The starting design is a nanobody (VHH) against 4a-hydroxytetrahydrobiopterin dehydratase from Marinifilum. All structures and effects on binding are a prediction model's estimates, presumably reasonable but not measured.

Target sequence: MNILLEQGWSEIDSKLIKNYVLSDFTHAIKFINLIAEDAEKVDHHPDIKLYKYKNVRVTLTTHSKRRITEKDISLAKQIDKIFDSIN

Starting nanobody: QVQLVESGGGLVQAGGSLRLSCAASGRTLHLFNIAWFRQAPGKEREFVAAVDVVGDTEYADSVKGRFTISRDNAKNTVFLQMNSLKPEDTAVYYCAATLDDLDYPEPSKYSYWGQGTQVTVSS

Folding the sequences together gives this model.
Amino acid sequence: MNILLEQGWSEIDSKLIKNYVLSDFTHAIKFINLIAEDAEKVDHHPDIKLYKYKNVRVTLTTHSKRRITEKDISLAKQIDKIFDSIN
Amino acid sequence: QVQLVESGGGLVQAGGSLRLSCAASGRTLHLFNIAWFRQAPGKEREFVAAVDVVGDTEYADSVKGRFTISRDNAKNTVFLQMNSLKPEDTAVYYCAATLDDLDYPEPSKYSYWGQGTQVTVSS
């Protein structure tokens, strides 16, 4: 948890939220598709919003538990790795 | 869980200036689209100004050219600089926040609200 907060994640109402700025629209779409691949592997799916053509917001929570769980924390770390690989 | 706190209200003579501040708990303001609304006695709450997460702004016609909204994410604060104040600007000013896309004039689109700060402009 503390590492994620240092990486720019915020905890709001039992959700982890981070905004990313990609270099352009194509990189934003690539980022989202790579997130989707990992989300399917672990059967845990974030909310993802693309806005202002290159900005992506990712929201993570475990709906069945109504809180942040280790699944959310693990996927958040993986999403940061994905971002670093393409930005 | 998100708490918004306004400050900077007070009494000022017409033609004067005030700067309102809005801060969010947990240093989360950078995630939100932020708007100021105001409500005078006997009137409905009305839109004043908004700034989105990337810094784009919008203003009500009645304040355009006199008020400036800005955000400083490092200070976890949104400001409303109010210049050339008129008695008609007298109201309680509310800071409001949403994670959703801005719908500037519609209060029902905002999820979090401050308690309000009184601005009184005397003639």
């Amino acid at each position: 948890m503390n590492i994620l907060l240092e990486q720019g994640w915020s905890e709001i109402d039992s959700k982890l939220i981070k905004n990313y700025v990609l270099s352009d629209f194509t990189h934003a779409i690539k980022f989202i598709n790579l997130i989707a691949e990992d989300a399917e592997k672990v059967d845990h799916h974030p909310d993802i919003k693309l806005y202002k053509y290159k900005n992506v917001r990712v929201t993570l929570t475990t709906h069945s538990k109504r809180r942040i769980t280790e699944k959310d924390i693990s996927l958040a770390k993986q999403i940061d790795k994905i971002f670093d690989s393409i930005n | 869980q998100v708490q918004l706190v306004e400050s900077g209200g007070g009494l000022v003579q017409a033609g004067g200036s005030l700067r309102l501040s809005c801060a969010a708990s947990g240093r989360t303001l950078h995630l939100f689209n932020i708007a100021w609304f105001r409500q005078a006695p006997g009137k409905e709450r009305e839109f004043v100004a908004a700034v989105d997460v990337v810094g784009d702004t919008e203003y009500a016609d009645s304040v355009k050219g006199r008020f400036t909204i800005s955000r400083d994410n490092a200070k976890n604060t949104v400001f409303l600089q109010m210049n050339s104040l008129k008695p008609e600007d007298t109201a309680v000013y509310y800071c409001a926040a949403t994670l959703d896309d801005l719908d500037y004039p519609e209060p029902s689109k905002y999820s979090y609200w401050g308690q309000g700060t009184q601005v009184t402009v005397s003639s």

Numbering runs sequentially along each chain, without an antibody scheme. The nanobody sits mainly against the target's strands and adjoining loops. In CDR1, Thr28, Leu31 and Phe32 gather around target Ile12. In CDR2, Val53 touches target Tyr51, while Val54 rests against target Lys52, which forms salt bridges with binder Asp52 and Asp56. In CDR3, Asp101 pairs with target Lys49, and the Leu99 backbone and Tyr112 hydrogen-bond to target Arg57 and Asp13, respectively.

All changes are in the binder, and each mutant is compared with its parent, the best design so far.

## Mutant 1

The changes are Leu31 to Asn, Phe32 to Leu and Glu106 to Arg. Leu31 touches target Ile12 and Ile17, Phe32 touches Ile12, and Glu106 in CDR3 has no lasting contact. The modelled interface improves greatly, and this mutant becomes the parent.

Asn31 hydrogen-bonds to target Ser10 and Asn19 and to the backbone of Gly8, Ile17 and Asn19, while Leu32 stays against Ile12. Binder Arg27 and His30 gain bonds to target Ser10 and Gly8, respectively. An amide both donates and accepts hydrogen bonds, so Asn31 probably satisfies polar groups that leucine cannot.

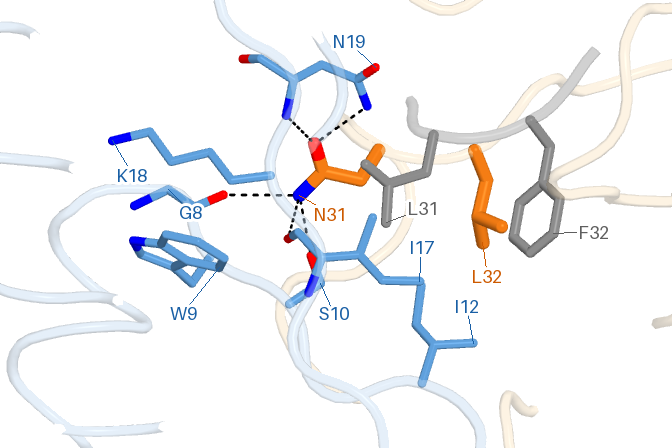
Leu31 to Asn and Phe32 to Leu (old side chains gray, new orange) near target Ser10, Ile12 and Asn19 (blue). Dashes in these pictures mark polar contacts in a single prediction; the text follows the consensus of the predictions, so the two can differ.

## Mutant 2

Asn31 to Leu and Leu32 to Phe reverse the CDR1 changes, at the hydrogen-bond network and beside target Ile12. The modelled interface deteriorates sharply. Nonpolar contacts replace the network, and binder Arg27 loses its bond to target Ser10. Since Arg106 remains, the earlier gain appears to come from the CDR1 pair.

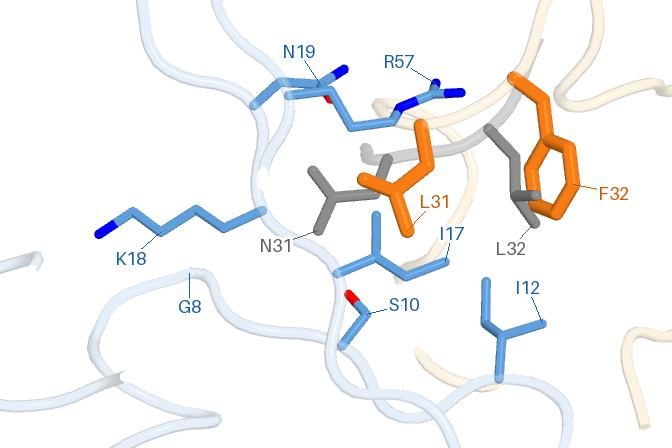
Asn31 to Leu and Leu32 to Phe near target Ile12 and Ile17.

## Mutant 3

Asn31 to His replaces the network's amide, and Val54 to Asn alters a contact with target Lys52. A large deterioration of the modelled interface follows. The nanobody cannot be placed reliably, so contacts offer no explanation, though a ring may fit poorly at position 31.

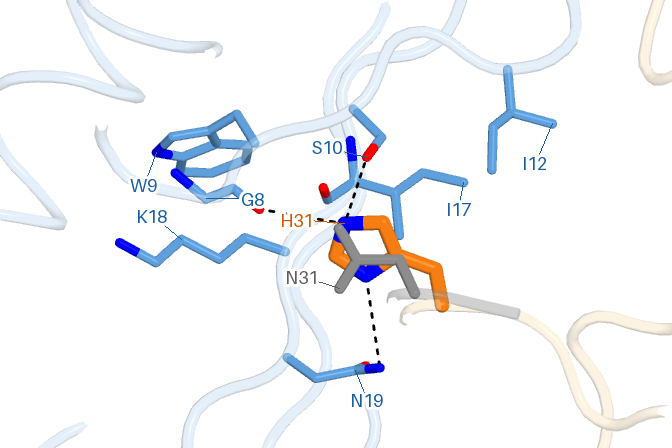
Asn31 to His near target Gly8, Ser10 and Asn19.

## Mutant 4

Arg27 to His accompanies Asn31 to Ile. Next to the Asn31 network, Arg27 lies against target Leu5 and Glu6 and bonds to Ser10 through its backbone. The modelled interface deteriorates. His27 keeps only the backbone bond. Ile31 touches target Ser10, Ile12 and Ile17, and its backbone bonds to Arg57, perhaps partly offsetting the lost network.

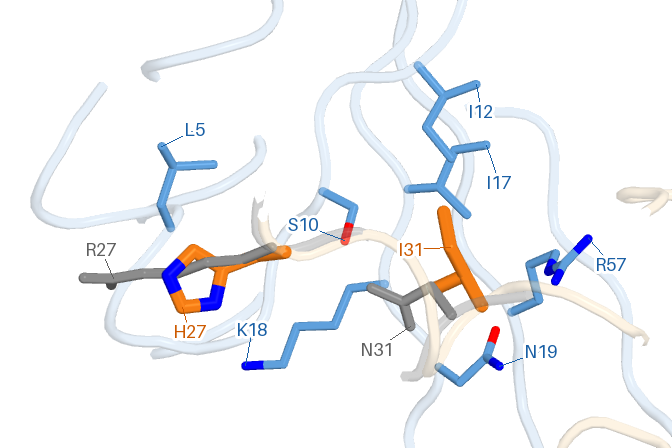
Asn31 to Ile and Arg27 to His near target Leu5, Ser10 and Ile17.

## Mutant 5

Arg27 to Ala, Asn31 to Lys and Leu32 to Trp alter CDR1 contacts that include target Leu5, Asn19 and Ile12, respectively. The modelled interface deteriorates severely, leaving no dependable placement. The larger lysine and tryptophan may crowd the strands, but no contacts confirm this.

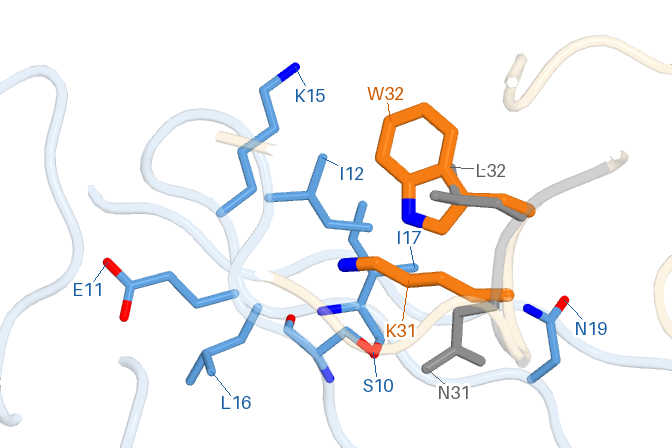
Asn31 to Lys and Leu32 to Trp, overlaid on the parent's pose, near target Ile12 and Ile17.

## Mutant 6

Thr28 to Gly removes a side chain touching target Ile12, and Asn31 to Thr puts a hydroxyl in the network. Here the modelled interface deteriorates markedly. Gly28 only grazes the target, and Thr31 meets target Ser10 and Ile17 without hydrogen bonds, suggesting that polarity alone is insufficient.

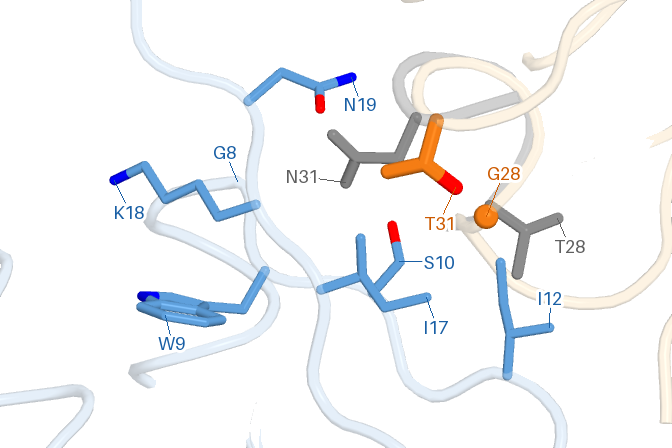
Asn31 to Thr and Thr28 to Gly near target Ser10, Ile12 and Ile17.

## Mutant 7

Thr28 to Leu and Asp52 to Glu lengthen the residues facing target Ile12 and Lys52, respectively. The modelled interface improves, and both changes are carried forward. Each keeps its partner, although binder Val2 and Val53 lose touch with target Ile12 and Tyr51. Leucine may cover Ile12 better, or glutamate may reach the lysine more easily.

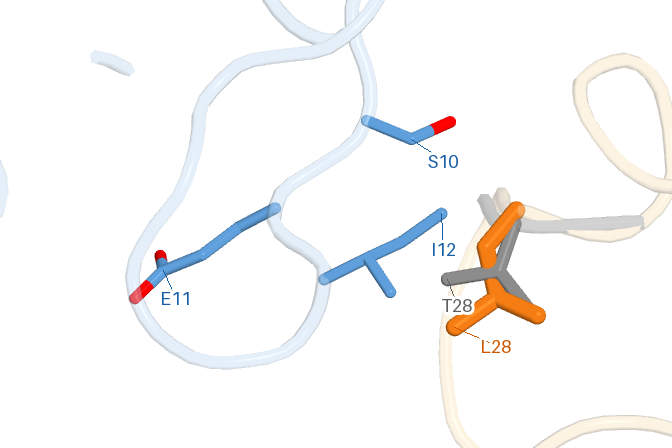
Thr28 to Leu near target Ser10, Glu11 and Ile12.

## Mutant 8

This mutant combines Asn31 to Leu in the network, Glu52 to Asp opposite target Lys52, and Pro105 to Leu, which has no regular partner. The modelled interface deteriorates greatly. Asp52 keeps the salt bridge. Leu31 meets target Ile17 and Arg57, but the network and neighbouring CDR1 bonds disappear, the likeliest cause.

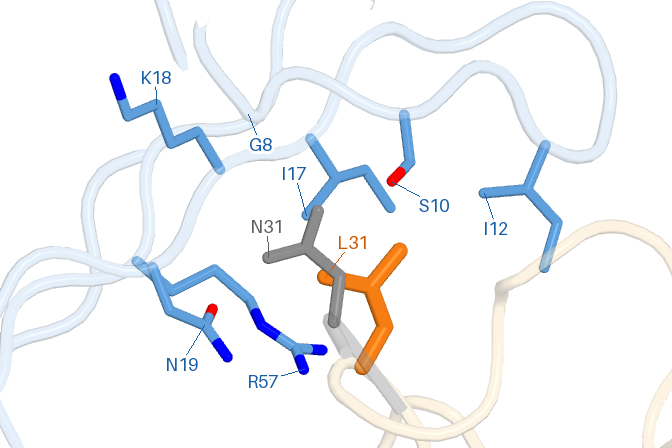
Asn31 to Leu near target Ile17, Asn19 and Arg57.

## Mutant 9

Asn31 to Leu, in the network, is paired with Asn33 to Ser, at a position without stable target contact. Again the modelled interface deteriorates steeply. Leu31 touches target Ile17, while binder Arg27, His30 and Leu32 lose contacts, suggesting that Asn31 helps seat the whole loop.

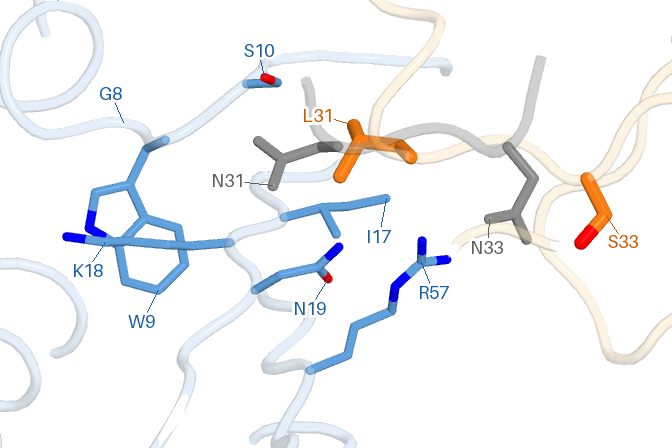
Asn31 to Leu and Asn33 to Ser near target Ser10, Ile17 and Asn19.

## Mutant 10

Asn31 to Ser shortens the network's central residue, and Leu99 to Tyr replaces one lying against target Ile17 and Arg57. The result is a large deterioration of the modelled interface. Ser31 bonds only to target Ser10, and Tyr99 touches Ile12 and Ile17 but loses the backbone bond to Arg57. Both losses may contribute.

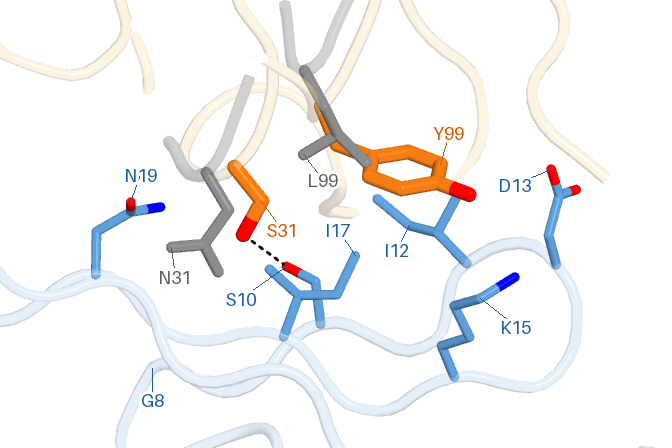
Asn31 to Ser and Leu99 to Tyr near target Ser10, Ile12 and Ile17.

## Mutant 11

Leu102 to Asp and Tyr104 to Leu affect CDR3 residues with no persistent target contact. The modelled interface improves, making this the new parent. Neither new residue engages the target steadily, but neighbouring Asp101 gains a salt bridge to target Arg57 and contact with Tyr51. The effect is probably indirect, through loop shape.

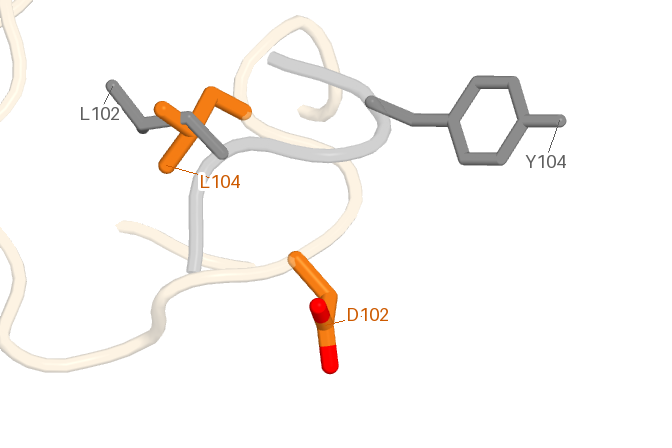
Leu102 to Asp and Tyr104 to Leu, with no target residue close enough to draw.

## Mutant 12

Asn31 to Ser and Val53 to Thr both alter residues that contact target Asn19. The modelled interface deteriorates. Ser31 retains only the bond to target Ser10, and Thr53 scarcely reaches Asn19 or Tyr51. Serine seems too short to span the site as asparagine does.

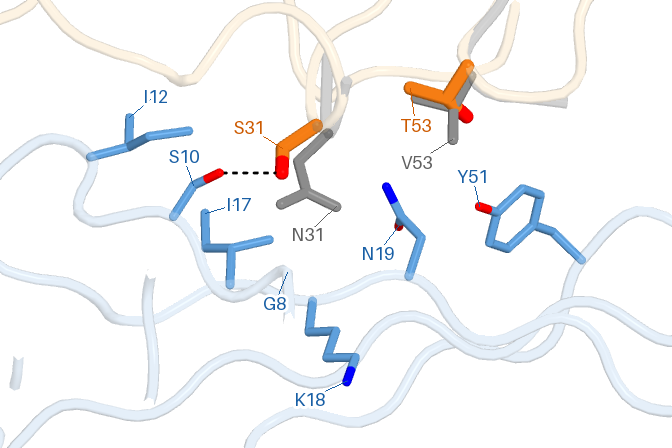
Asn31 to Ser and Val53 to Thr near target Ser10, Asn19 and Tyr51.

## Mutant 13

The changes are Leu99 to Val, Asp101 to Asn and Tyr112 to Arg. Leu99 touches target Ile17, Asp101 pairs with Lys49 and Arg57, and Tyr112 rests on Ile12 and Asp13. With these together, the modelled interface deteriorates.

Val99 keeps its contacts and Arg112 pairs with target Asp13, but Asn101 trades salt bridges for hydrogen bonds. Losing that charge, or the aromatic ring at 112, may be responsible.

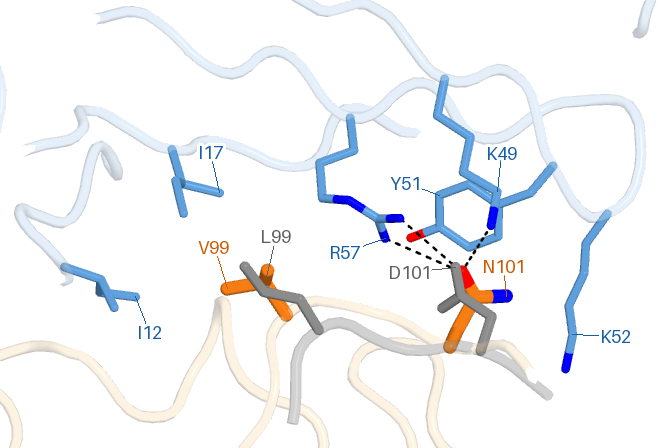
Asp101 to Asn and Leu99 to Val near target Ile17, Lys49 and Arg57.

## Mutant 14

Arg27 to Asp reverses a charge where the backbone bonds to target Ser10, and Tyr112 to Lys replaces the ring beside Ile12 and Asp13. The modelled interface deteriorates heavily. Asp27 bonds to target Ser10 and the Glu11 backbone, while Lys112 loses Asp13. Binder Leu28 leaves target Ile12 and binder Glu52 loses its salt bridge, suggesting a shifted fit.

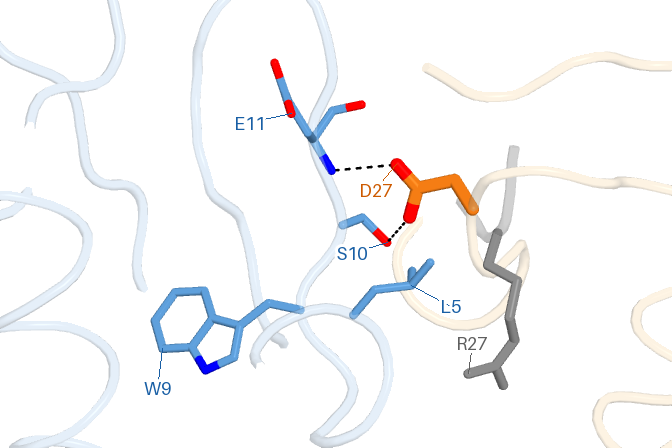
Arg27 to Asp near target Leu5, Ser10 and Glu11.

## Mutant 15

Leu32 to Pro and Glu52 to Tyr replace partners of target Ile12 and Lys52. Deterioration of the modelled interface is severe, and the nanobody's position becomes uncertain. There are no contacts to interpret, but proline may distort CDR1, and tyrosine cannot supply the salt bridge.

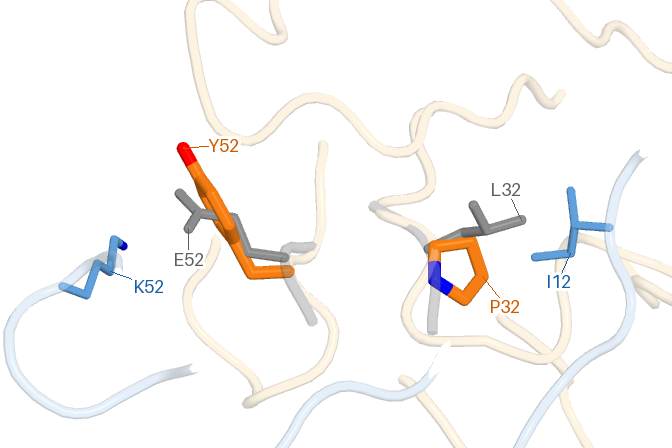
Glu52 to Tyr and Leu32 to Pro, overlaid on the parent's pose, near target Ile12 and Lys52.

## Mutant 16

Glu52 to Gln and Asp101 to Gln neutralize the acids paired with target Lys52 and with Lys49 and Arg57. The modelled interface deteriorates. Gln52 still hydrogen-bonds to the lysine, while Gln101 only touches target Tyr51. This basic patch appears to prefer negative charge.

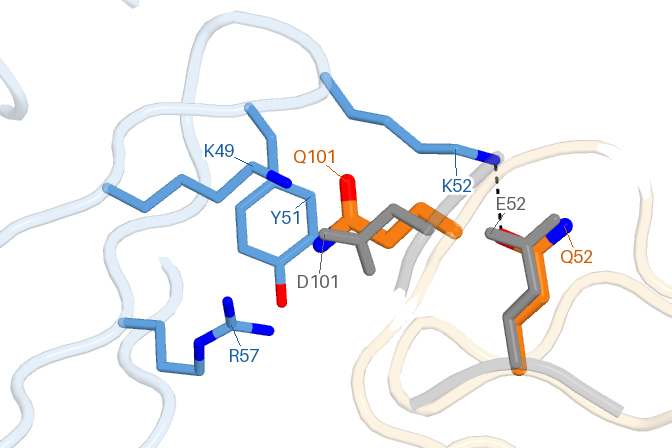
Asp101 to Gln and Glu52 to Gln near target Lys49, Lys52 and Arg57.

## Mutant 17

Leu29 to Ile, Asn31 to Leu and Asp103 to Glu come together; of the old residues, only Asn31 consistently engages the target. The modelled interface deteriorates greatly, and no trustworthy arrangement emerges. Loss of the amide is a plausible cause, though contacts cannot show it.

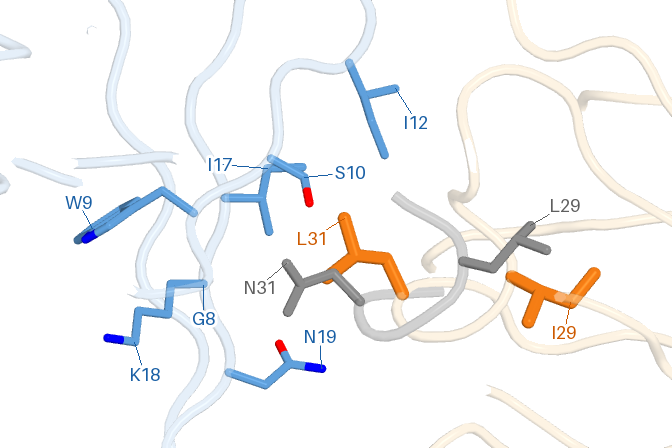
Asn31 to Leu and Leu29 to Ile near target Gly8, Ser10 and Asn19.

## Mutant 18

Arg27 to Thr, Leu28 to Val and His30 to Asn alter partners of target Ser10, Ile12 and Gly8, respectively. The modelled interface deteriorates sharply. Asn30 keeps its bond, but Thr27 now bonds to the target's Glu11 backbone, and Val28 leaves Ile12 for Ser10. CDR1 seems to slide, and CDR3 also loses contacts.

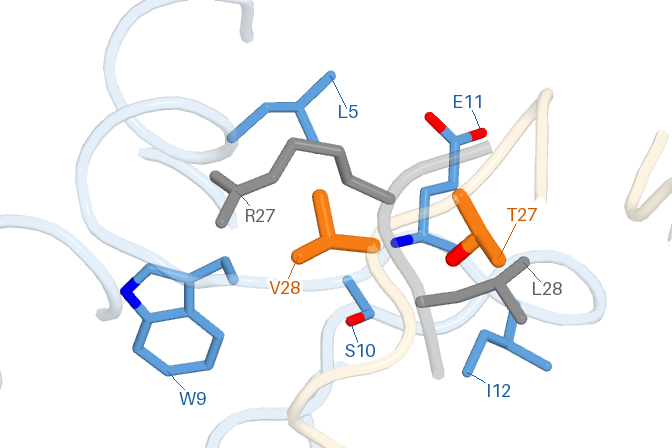
Arg27 to Thr and Leu28 to Val near target Ser10, Glu11 and Ile12.

## Mutant 19

Asn31 to Arg brings a long, charged side chain into the network, and Asp56 to Ser removes an acid paired with target Lys52. The modelled interface deteriorates markedly. Without a reliable placement, crowding and lost charge pairing remain conjectures.

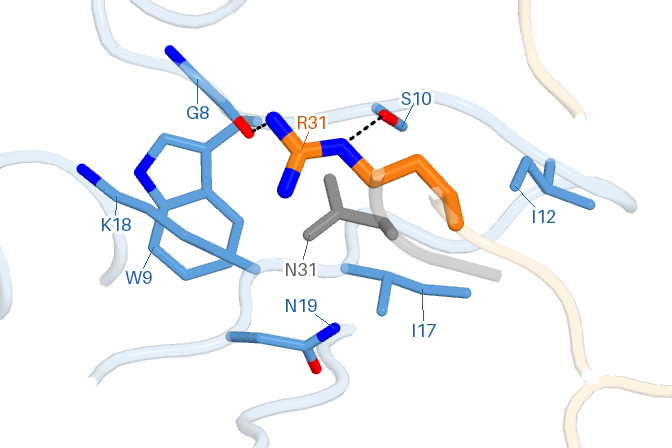
Asn31 to Arg near target Gly8, Ser10 and Asn19.

## The resulting design

Mutant 11 is the best overall, with a confidently modelled interface greatly improved over the start. It carries Leu28, Asn31, Leu32, Glu52, Asp102, Leu104 and Arg106.

Final nanobody: QVQLVESGGGLVQAGGSLRLSCAASGRLLHNLNIAWFRQAPGKEREFVAAVEVVGDTEYADSVKGRFTISRDNAKNTVFLQMNSLKPEDTAVYYCAATLDDDDLPRPSKYSYWGQGTQVTVSS

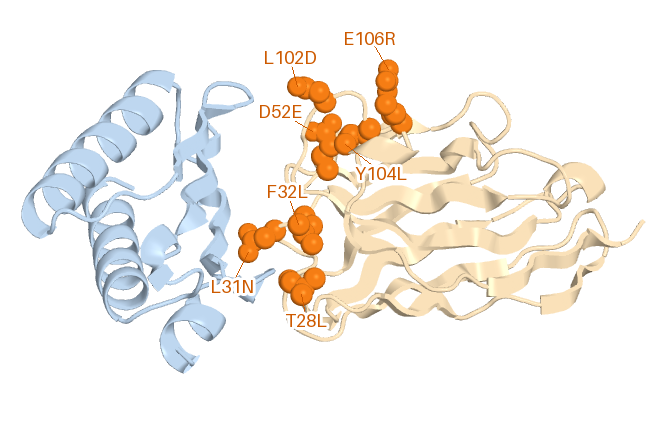
The final complex, with target pale blue, binder pale orange and side chains that differ from the start as orange spheres.

The predictions favor, above all, asparagine at binder position 31, bonding to target Gly8, Ser10, Ile17 and Asn19. It is never changed alone, but every mutant replacing it fares worse, whether the substitute is smaller, larger or nonpolar. Around it they favor leucines at 28, 32 and 99 covering target Ile12 and Ile17, Arg27 and His30 holding CDR1 in place, and Tyr112 against target Asp13.

They also favor acids at binder positions 52 and 56 for target Lys52, and at 101 for Lys49 and Arg57, with small nonpolar residues at 53 and 54. The Asp102 and Leu104 pair appears to help indirectly. For predicted binding, the changes to avoid are those that replace the amide at 31, neutralize these acids, or shift CDR1 along the target's strand.